A binder at this site on the AlpA family phage regulatory protein from Enterobacterales faced a mixed chemical problem. The surface was largely helical, with tryptophans and other hydrophobic side chains lying among charged and polar groups. Covering the greasy parts meant also accommodating neighbours that would otherwise be well solvated by water.

The target sequence, possibly one domain of the protein, was: MNTTDTTDTTNAPSPLDEPLVDMKFITQFTGSTDKWFYKQIQEGKFPKPIKLGRSSRWQKSQVEAWLQARIDESCE

The starting design, a 77-residue minibinder, was: SNEEEEGGEGAAERRADRAQYLAMLLNVLRIRVRAGQDPRSARRAARAIRRIARRRRFPRIIRMANELLRLIARLLQ

A model of the two together, with the target as the first chain:
Amino acid sequence: MNTTDTTDTTNAPSPLDEPLVDMKFITQFTGSTDKWFYKQIQEGKFPKPIKLGRSSRWQKSQVEAWLQARIDESCE
Amino acid sequence: SNEEEEGGEGAAERRADRAQYLAMLLNVLRIRVRAGQDPRSARRAARAIRRIARRRRFPRIIRMANELLRLIARLLQ
């Protein structure tokens, strides 16, 4: 769609190209359960997934930012 | 009385959820510290979480926080 003659400098990944993670990664990384995270999603406390068919994915940076915000709140 | 202890069971669930939440934060901090990330920031957060765990009387969380603080202390000698 954007076929203009703009020079394409795609050496650096864009934010939209960041790695996706699944619930297994999140539970292994945090030590929590999938049921706990789905409750957080239902309550609006954890970001909703990107749906890829039946699969749920999140941007890794989105999950890390969420965790950092929770850590920061604990320090207040 | 035939009162369902729903309030009691709901409170127990909320308590377990809080403990699981604090454990999650300590696990993330431990992973960051083992990866060489800012141990002074992790120490501050671990101490804050330990204070919450002491106030809410979560002995497992207190133990986890102390273990992390010992690791951090070795890194900051």

All structures and binding effects here were computed, and none was tested by experiment. The binder's first helix made most of the starting contacts, while its second reached the target's Ser74 and Cys75. Each variant was built on the working design, meaning the best so far, and compared with it. Edited positions always belong to the binder.

The first variant combined Gln20Glu and Met24Ala, both in the first helix. Gln20 had rested on the target's Trp36, and Met24 on its Thr30, Trp36, Trp66 and Leu67. Predicted affinity fell steeply, and the starting design was kept. The variant could not be placed reliably on the target. Removing a long hydrophobic side chain may have left a gap in this setting, but the effects of the two edits could not be separated.

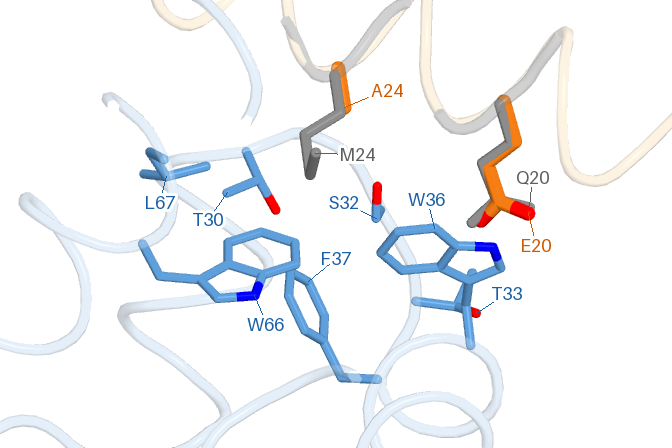
Met24Ala and Gln20Glu are overlaid on the earlier pose near target Thr30, Trp36, Trp66 and Leu67, with old side chains gray, new ones orange and target residues blue. Dashes in these pictures mark polar contacts in a single prediction; the text goes by what most predictions agree on, which may be fewer bonds.

The next variant paired Gln20Glu with Tyr21Leu. Both original residues had touched the target's Trp36, and Tyr21 had also reached its Arg70. The pair was predicted to be highly advantageous and became the working design. Glu20 stayed on Trp36 and hydrogen bonded to the target's Ser32, while Leu21 kept the tyrosine's partners. Binder Glu13 and Asp17 also gained packing against target Lys39. A carboxylate is a good acceptor for a serine hydroxyl, and the smaller leucine may have let the helix settle, though neither edit could claim the gain alone.

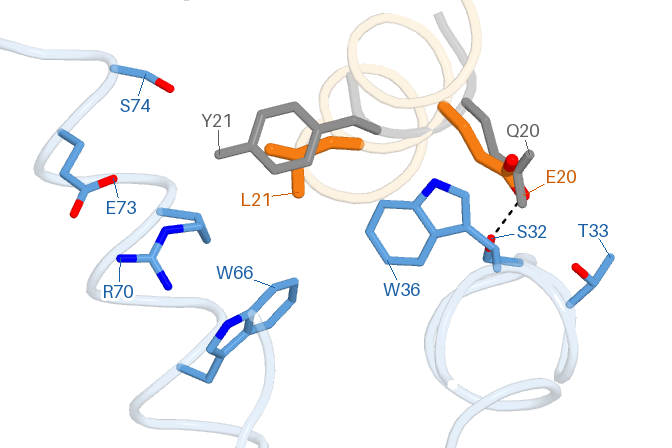
Gln20Glu and Tyr21Leu are shown with target Ser32, Trp36, Trp66 and Arg70.

Arg34Glu reversed a charge in the first helix, at a residue with no persistent target contact. Predicted affinity fell, so the arginine stayed. The glutamate found no lasting partner either, which left the contacts unable to explain the loss.

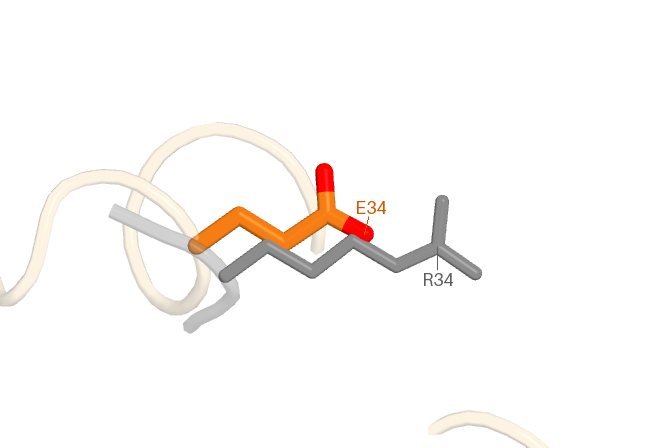
Arg34Glu is shown with no target residue near enough to draw.

Asp17Ser and Leu29Asn were tried together in the same helix. Asp17 had hydrogen bonded to the target's Trp36 and formed a salt bridge with its Lys39, packing against both while sitting close to the like-charged Glu43. Leu29 had lain against target Ile71. The combination was predicted to be severely damaging and was dropped. No dependable binding arrangement emerged. Either edit could have been responsible, since serine cannot form a salt bridge and asparagine is a poor partner for a hydrocarbon side chain.

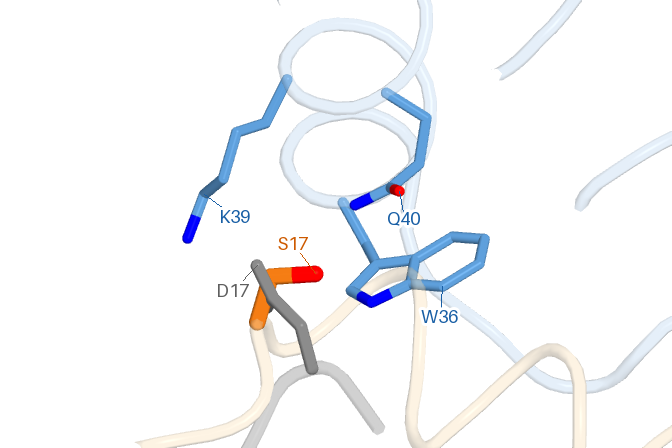
Asp17Ser is superimposed on the earlier pose beside target Trp36, Lys39 and Gln40.

Another pair in the first helix was Leu21Phe with Ile31Ser. Leu21 had sat against the target's Trp36 and Arg70, whereas Ile31 had only grazed its Phe29. Modelled affinity dropped sharply, and neither edit was kept. Phe21 retained both partners, but Ser31 made no consistent contact, and binder Glu13 and Asp17 lost their packing on target Lys39. The bulky ring may have shifted the helix, although the loss of hydrophobic surface at position 31 could also have contributed.

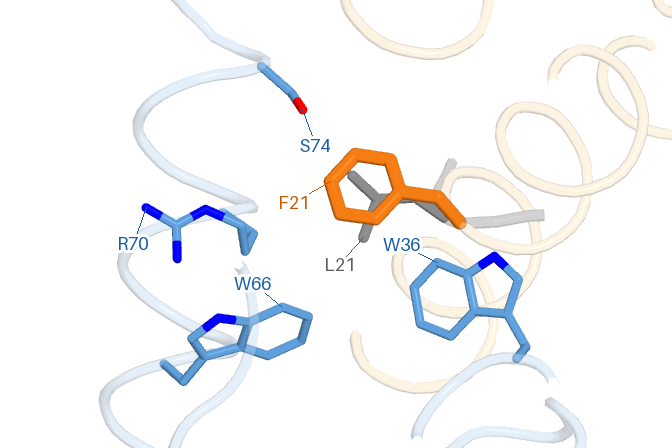
Leu21Phe appears among target Trp36, Trp66, Arg70 and Ser74.

Leu22Phe and Arg44Trp put an aromatic ring on each of the two contacting helices. Leu22 had brushed the target's Ser74, and Arg44 its Cys75. The expected effect was very damaging, leaving the working design unchanged. The position of the variant on the target was uncertain. The rings might have crowded the edge of the interface or disturbed the binder's own fold.

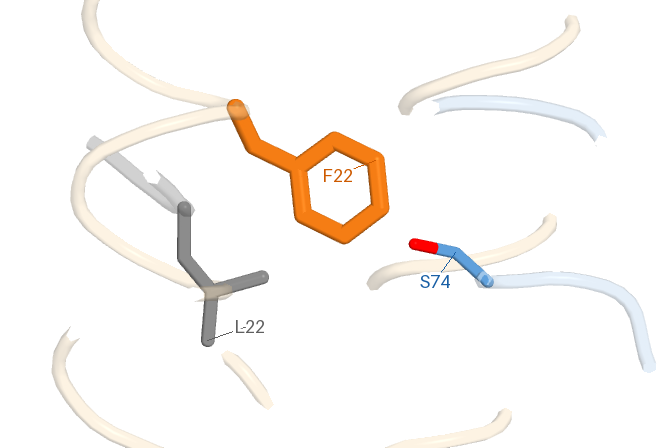
Leu22Phe is drawn next to target Ser74.

Arg44Gln then changed that second-helix position alone, where the arginine had made only glancing contact with target Cys75. Predicted affinity fell a long way, and Arg44 was retained. Glutamine skimmed Cys75 in the same way, and binder Val28 even gained packing on target Phe29, so the contacts did not account for the result. Both replacements at position 44 had removed a positive charge, which might have mattered indirectly.

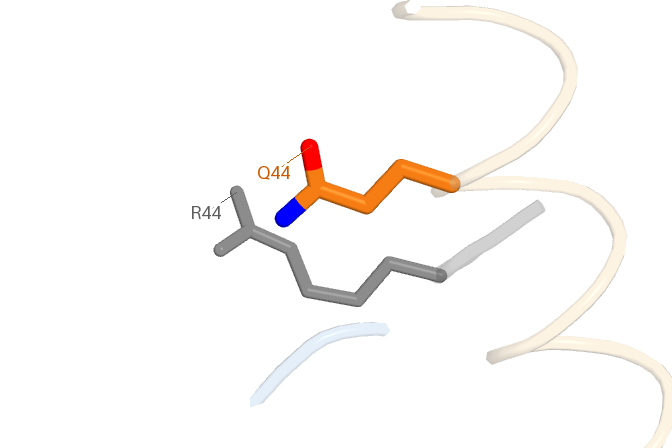
Arg44Gln is pictured without target residues, none being close enough to draw.

Ile49Tyr altered another second-helix residue, one that had lightly touched the target's Ser74. It was predicted to be strongly damaging and was discarded. There was no trustworthy complex to inspect. Since the isoleucine did so little at the interface, it may have served mainly in packing the binder's helices, where a tyrosine could be hard to fit.

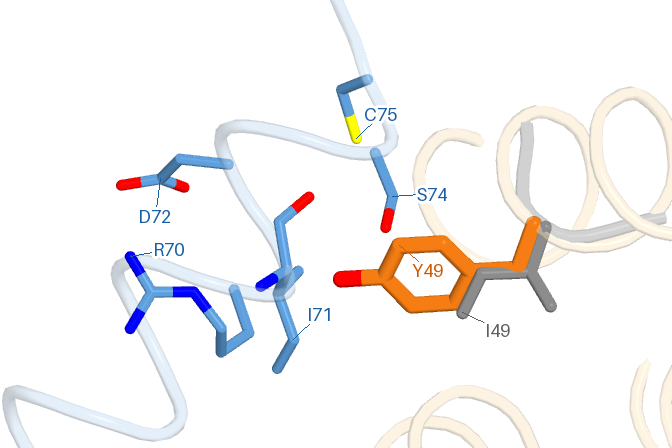
Ile49Tyr is laid onto the earlier pose near target Arg70, Ile71, Ser74 and Cys75.

Two conservative edits, Asp17Glu and Ile52Val, came next. Asp17 had engaged the target's Trp36 and Lys39, and Ile52, in the second helix, had packed against its Ser74. Computed affinity declined steeply, so both were set aside. Glu17 instead hydrogen bonded to target Gln40 and formed a salt bridge with Lys45, still close to Glu43, while Val52 hardly reached Ser74. Binder Glu20 lost its hydrogen bond to target Ser32, and binder Glu13 its packing on Lys39. The longer acid seemed to have drawn the helix toward different partners, but the shortened side chain at position 52 could have shared the blame.

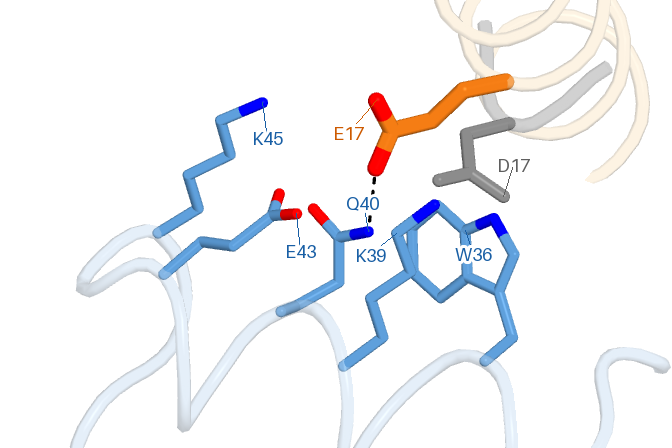
Asp17Glu is shown with target Trp36, Lys39, Gln40, Glu43 and Lys45.

Glu13Lys changed a first-helix residue that had packed against the target's Lys39 and formed a salt bridge with it. Predicted affinity plunged, and Glu13 remained. The modelling gave no convincing placement. The likely cause was that an attraction had become a repulsion between two lysines.

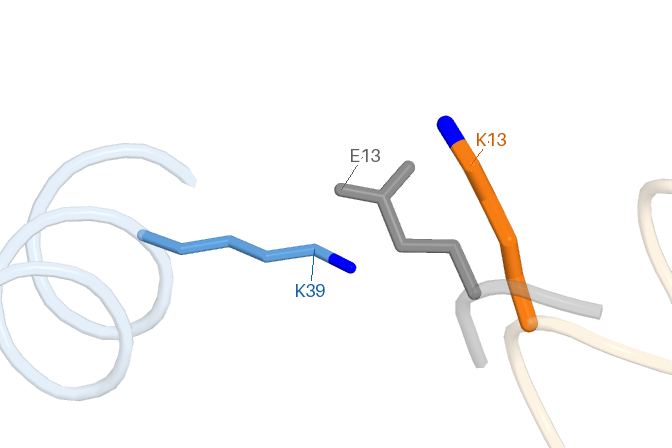
Glu13Lys is drawn beside target Lys39.

Leu29Glu was made alone, replacing the leucine that lay on the target's Ile71. This was predicted to be severely damaging and was not carried forward. Again the binder had no well-defined position. A carboxylate would pay to shed its water against isoleucine and get little back. Together with the earlier asparagine variant, this suggested that position 29 needed a nonpolar side chain.

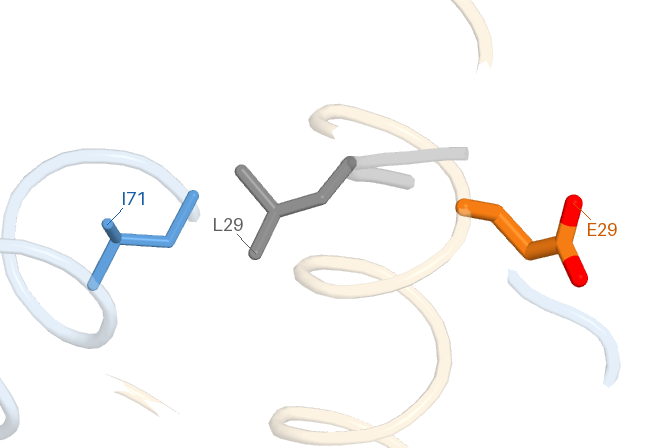
Leu29Glu is overlaid on the earlier pose next to target Ile71.

Asp38Arg reversed a charge in the loop between the binder's first two helices, where the aspartate had no regular contact with the target. Predicted affinity rose, and the variant became the working design. The arginine made no regular contact either, so the interface offered no direct explanation. The results at positions 34 and 44 had also favored arginine, which hinted at longer-range electrostatics or an effect on the binder's own structure.

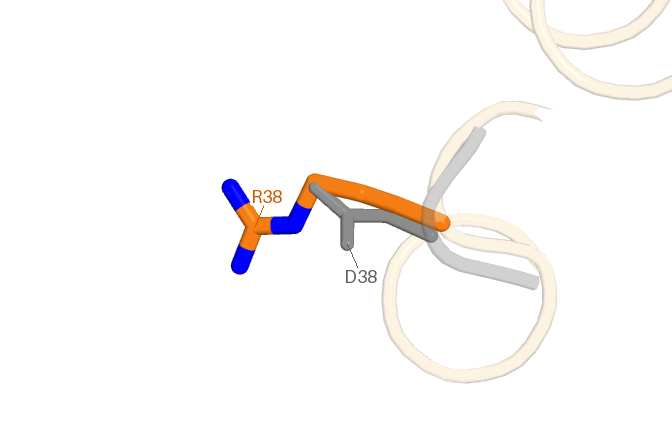
Asp38Arg is displayed with no target residue within drawing range.

Glu13Lys was tried again, now with Arg38 present and Glu13 still paired with the target's Lys39. The edit was predicted to be highly damaging here too, and was rejected. It produced no reliable complex, consistent with a local charge conflict that the loop edit could not offset.

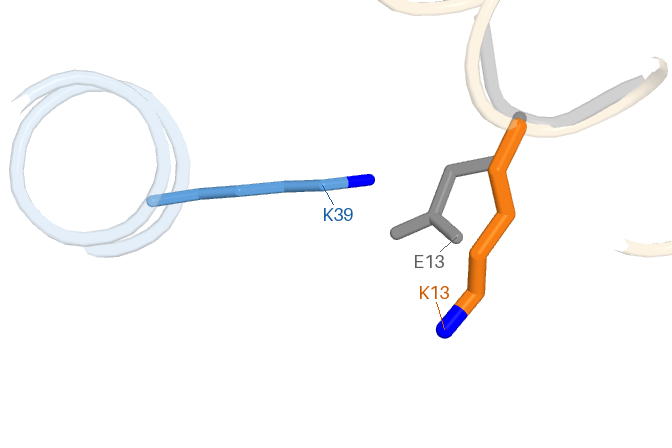
Glu13Lys is seen near target Lys39.

Met24Ala also returned, this time as a single edit. In the working design, the methionine had been in contact with the target's Thr30, Trp36, Phe37 and Leu67. The edit was predicted to be advantageous and was adopted. Ala24 touched only Thr30, while binder Leu21 gained packing on target Trp66 and binder Asp17 lost its packing on Lys39, keeping the salt bridge.

The small side chain may have let Leu21 nestle closer to the tryptophans. The first variant had carried the same Ala24 and Glu20, but with Tyr21 and Asp38, and its predicted affinity had fallen sharply. The value of alanine therefore appeared to depend on the rest of the binder, most plausibly on position 21, about one helical turn away.

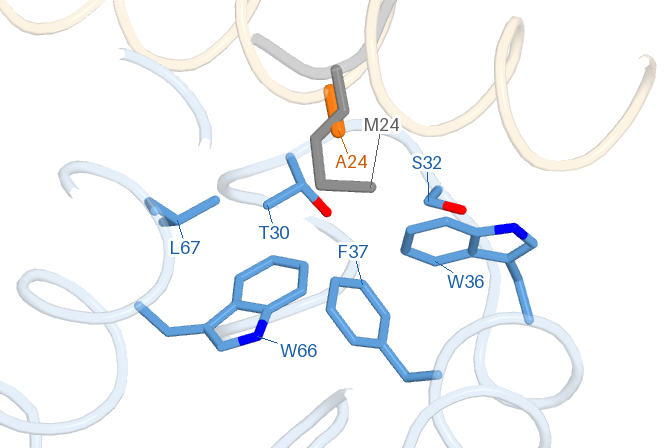
Met24Ala is shown with target Thr30, Trp36, Phe37, Trp66 and Leu67.

Asp17Met replaced the aspartate that hydrogen bonded to the target's Trp36 and paired with its Lys39, near Glu43. Modelled affinity fell heavily, and Asp17 was kept. No credible binding geometry was found. Methionine would have relieved any repulsion from Glu43, but it could not replace the aspartate's polar interactions. With the serine and glutamate variants, this suggested that both the charge and the short reach mattered.

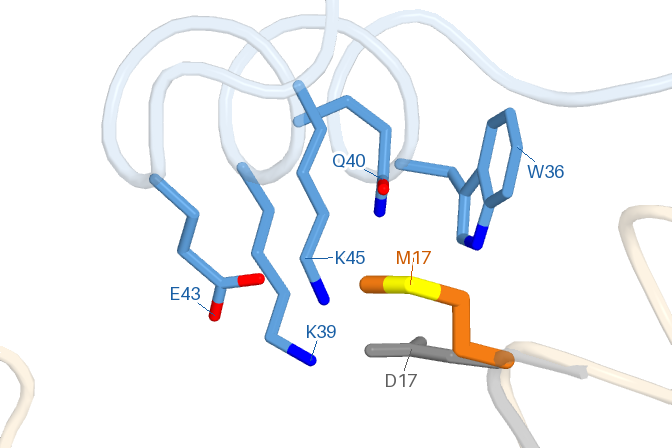
Asp17Met is superimposed on the earlier pose near target Trp36, Lys39, Gln40 and Glu43.

Leu21Met exchanged one hydrophobic side chain for another, where the leucine had lain against the target's Trp36, Trp66 and Arg70. It was predicted to be strongly damaging, so leucine stayed. Methionine reached the same partners, but binder Glu13 lost its packing on target Lys39, a small change for so large a decline. Leucine's compact, branched shape may have seated the helix better than a flexible chain or the aromatic rings seen earlier.

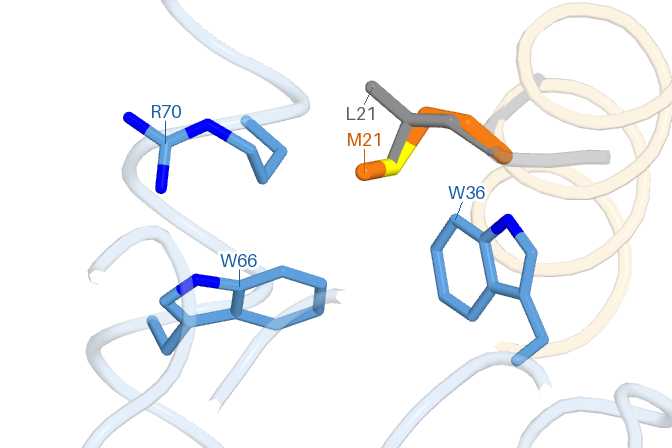
Leu21Met appears with target Trp36, Trp66 and Arg70.

Arg32Asp changed a first-helix residue that had hydrogen bonded to the target's Gln68. Predicted affinity dropped greatly, and the edit was left out. The variant's placement was unresolved. Aspartate was probably too short to preserve the bond, and its charge may have been unwelcome near target Glu64.

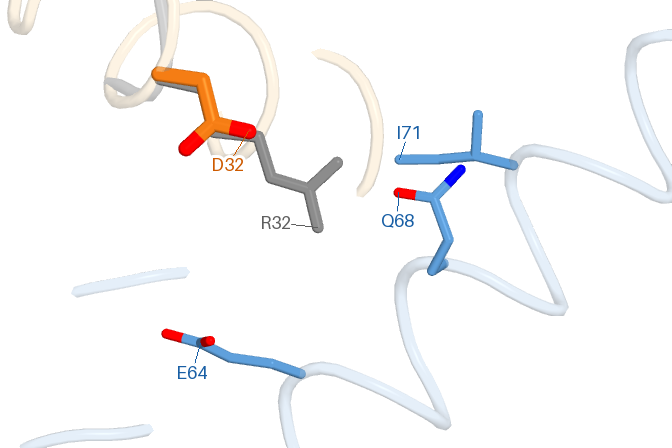
Arg32Asp is laid onto the earlier pose beside target Glu64, Gln68 and Ile71.

Ile52Arg altered the second-helix isoleucine that rested on the target's Ser74. The expected effect was severely damaging, and the working design stood. No secure pose was obtained. A long, charged side chain may have fitted poorly and been repelled by the target's nearby Arg70. The earlier valine variant was also consistent with a need for isoleucine's size, though it had carried a second edit.

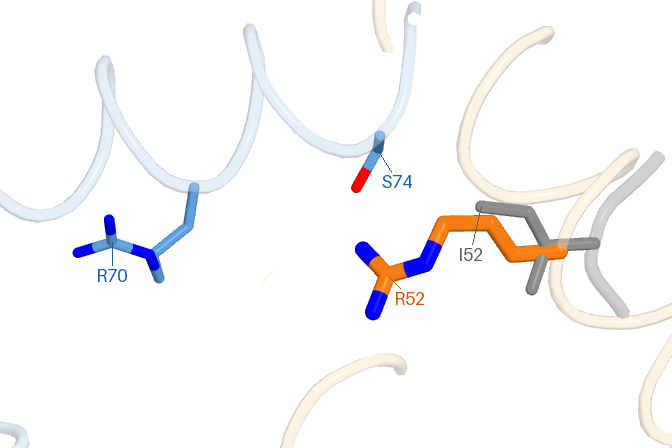
Ile52Arg is overlaid on the earlier pose near target Arg70 and Ser74.

The best design overall carried Gln20Glu, Tyr21Leu, Met24Ala and Asp38Arg. Its predicted affinity was far above that of the start, and its interface was modelled with confidence.

Its sequence was: SNEEEEGGEGAAERRADRAELLAALLNVLRIRVRAGQRPRSARRAARAIRRIARRRRFPRIIRMANELLRLIARLLQ

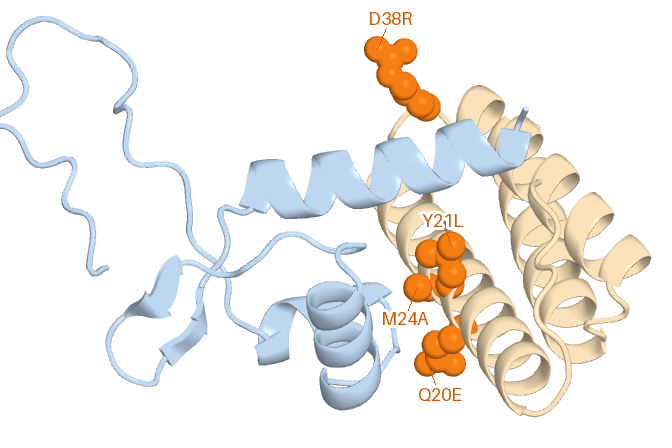
The whole final complex is shown with the target pale blue, the binder pale orange and the side chains that differ from the start as orange spheres.

The predictions favored a binder whose first helix carried most of the interface, with a nonpolar middle and polar contacts at either end. At one end, they favored acidic Glu13 and short, acidic Asp17 facing the target's Lys39, with Asp17 also bonding to Trp36. Glu20 bonded to target Ser32, although its benefit was never isolated. In the middle, they favored Leu21 against the target's Trp36, Trp66 and Arg70, small Ala24 once that leucine and Arg38 were present, and hydrophobic Leu29 on target Ile71. Binder Leu25, Asn27, Val28 and Ile31 completed this face, though none was varied alone. At the other end, the predictions favored a long hydrogen-bond donor, Arg32, for the target's Gln68, with Ile52 from the second helix covering target Ser74.

They also favored arginine at binder positions 34, 38 and 44, for reasons the contacts did not reveal. The changes to avoid, by these predictions, were charge reversal at 13 or 32, loss of the aspartate at 17, methionine at 21, polar residues at 29, tyrosine at 49 and arginine at 52. Variants that added aromatic bulk at 21, 22 or 44 also fared poorly in the models, though always alongside another edit.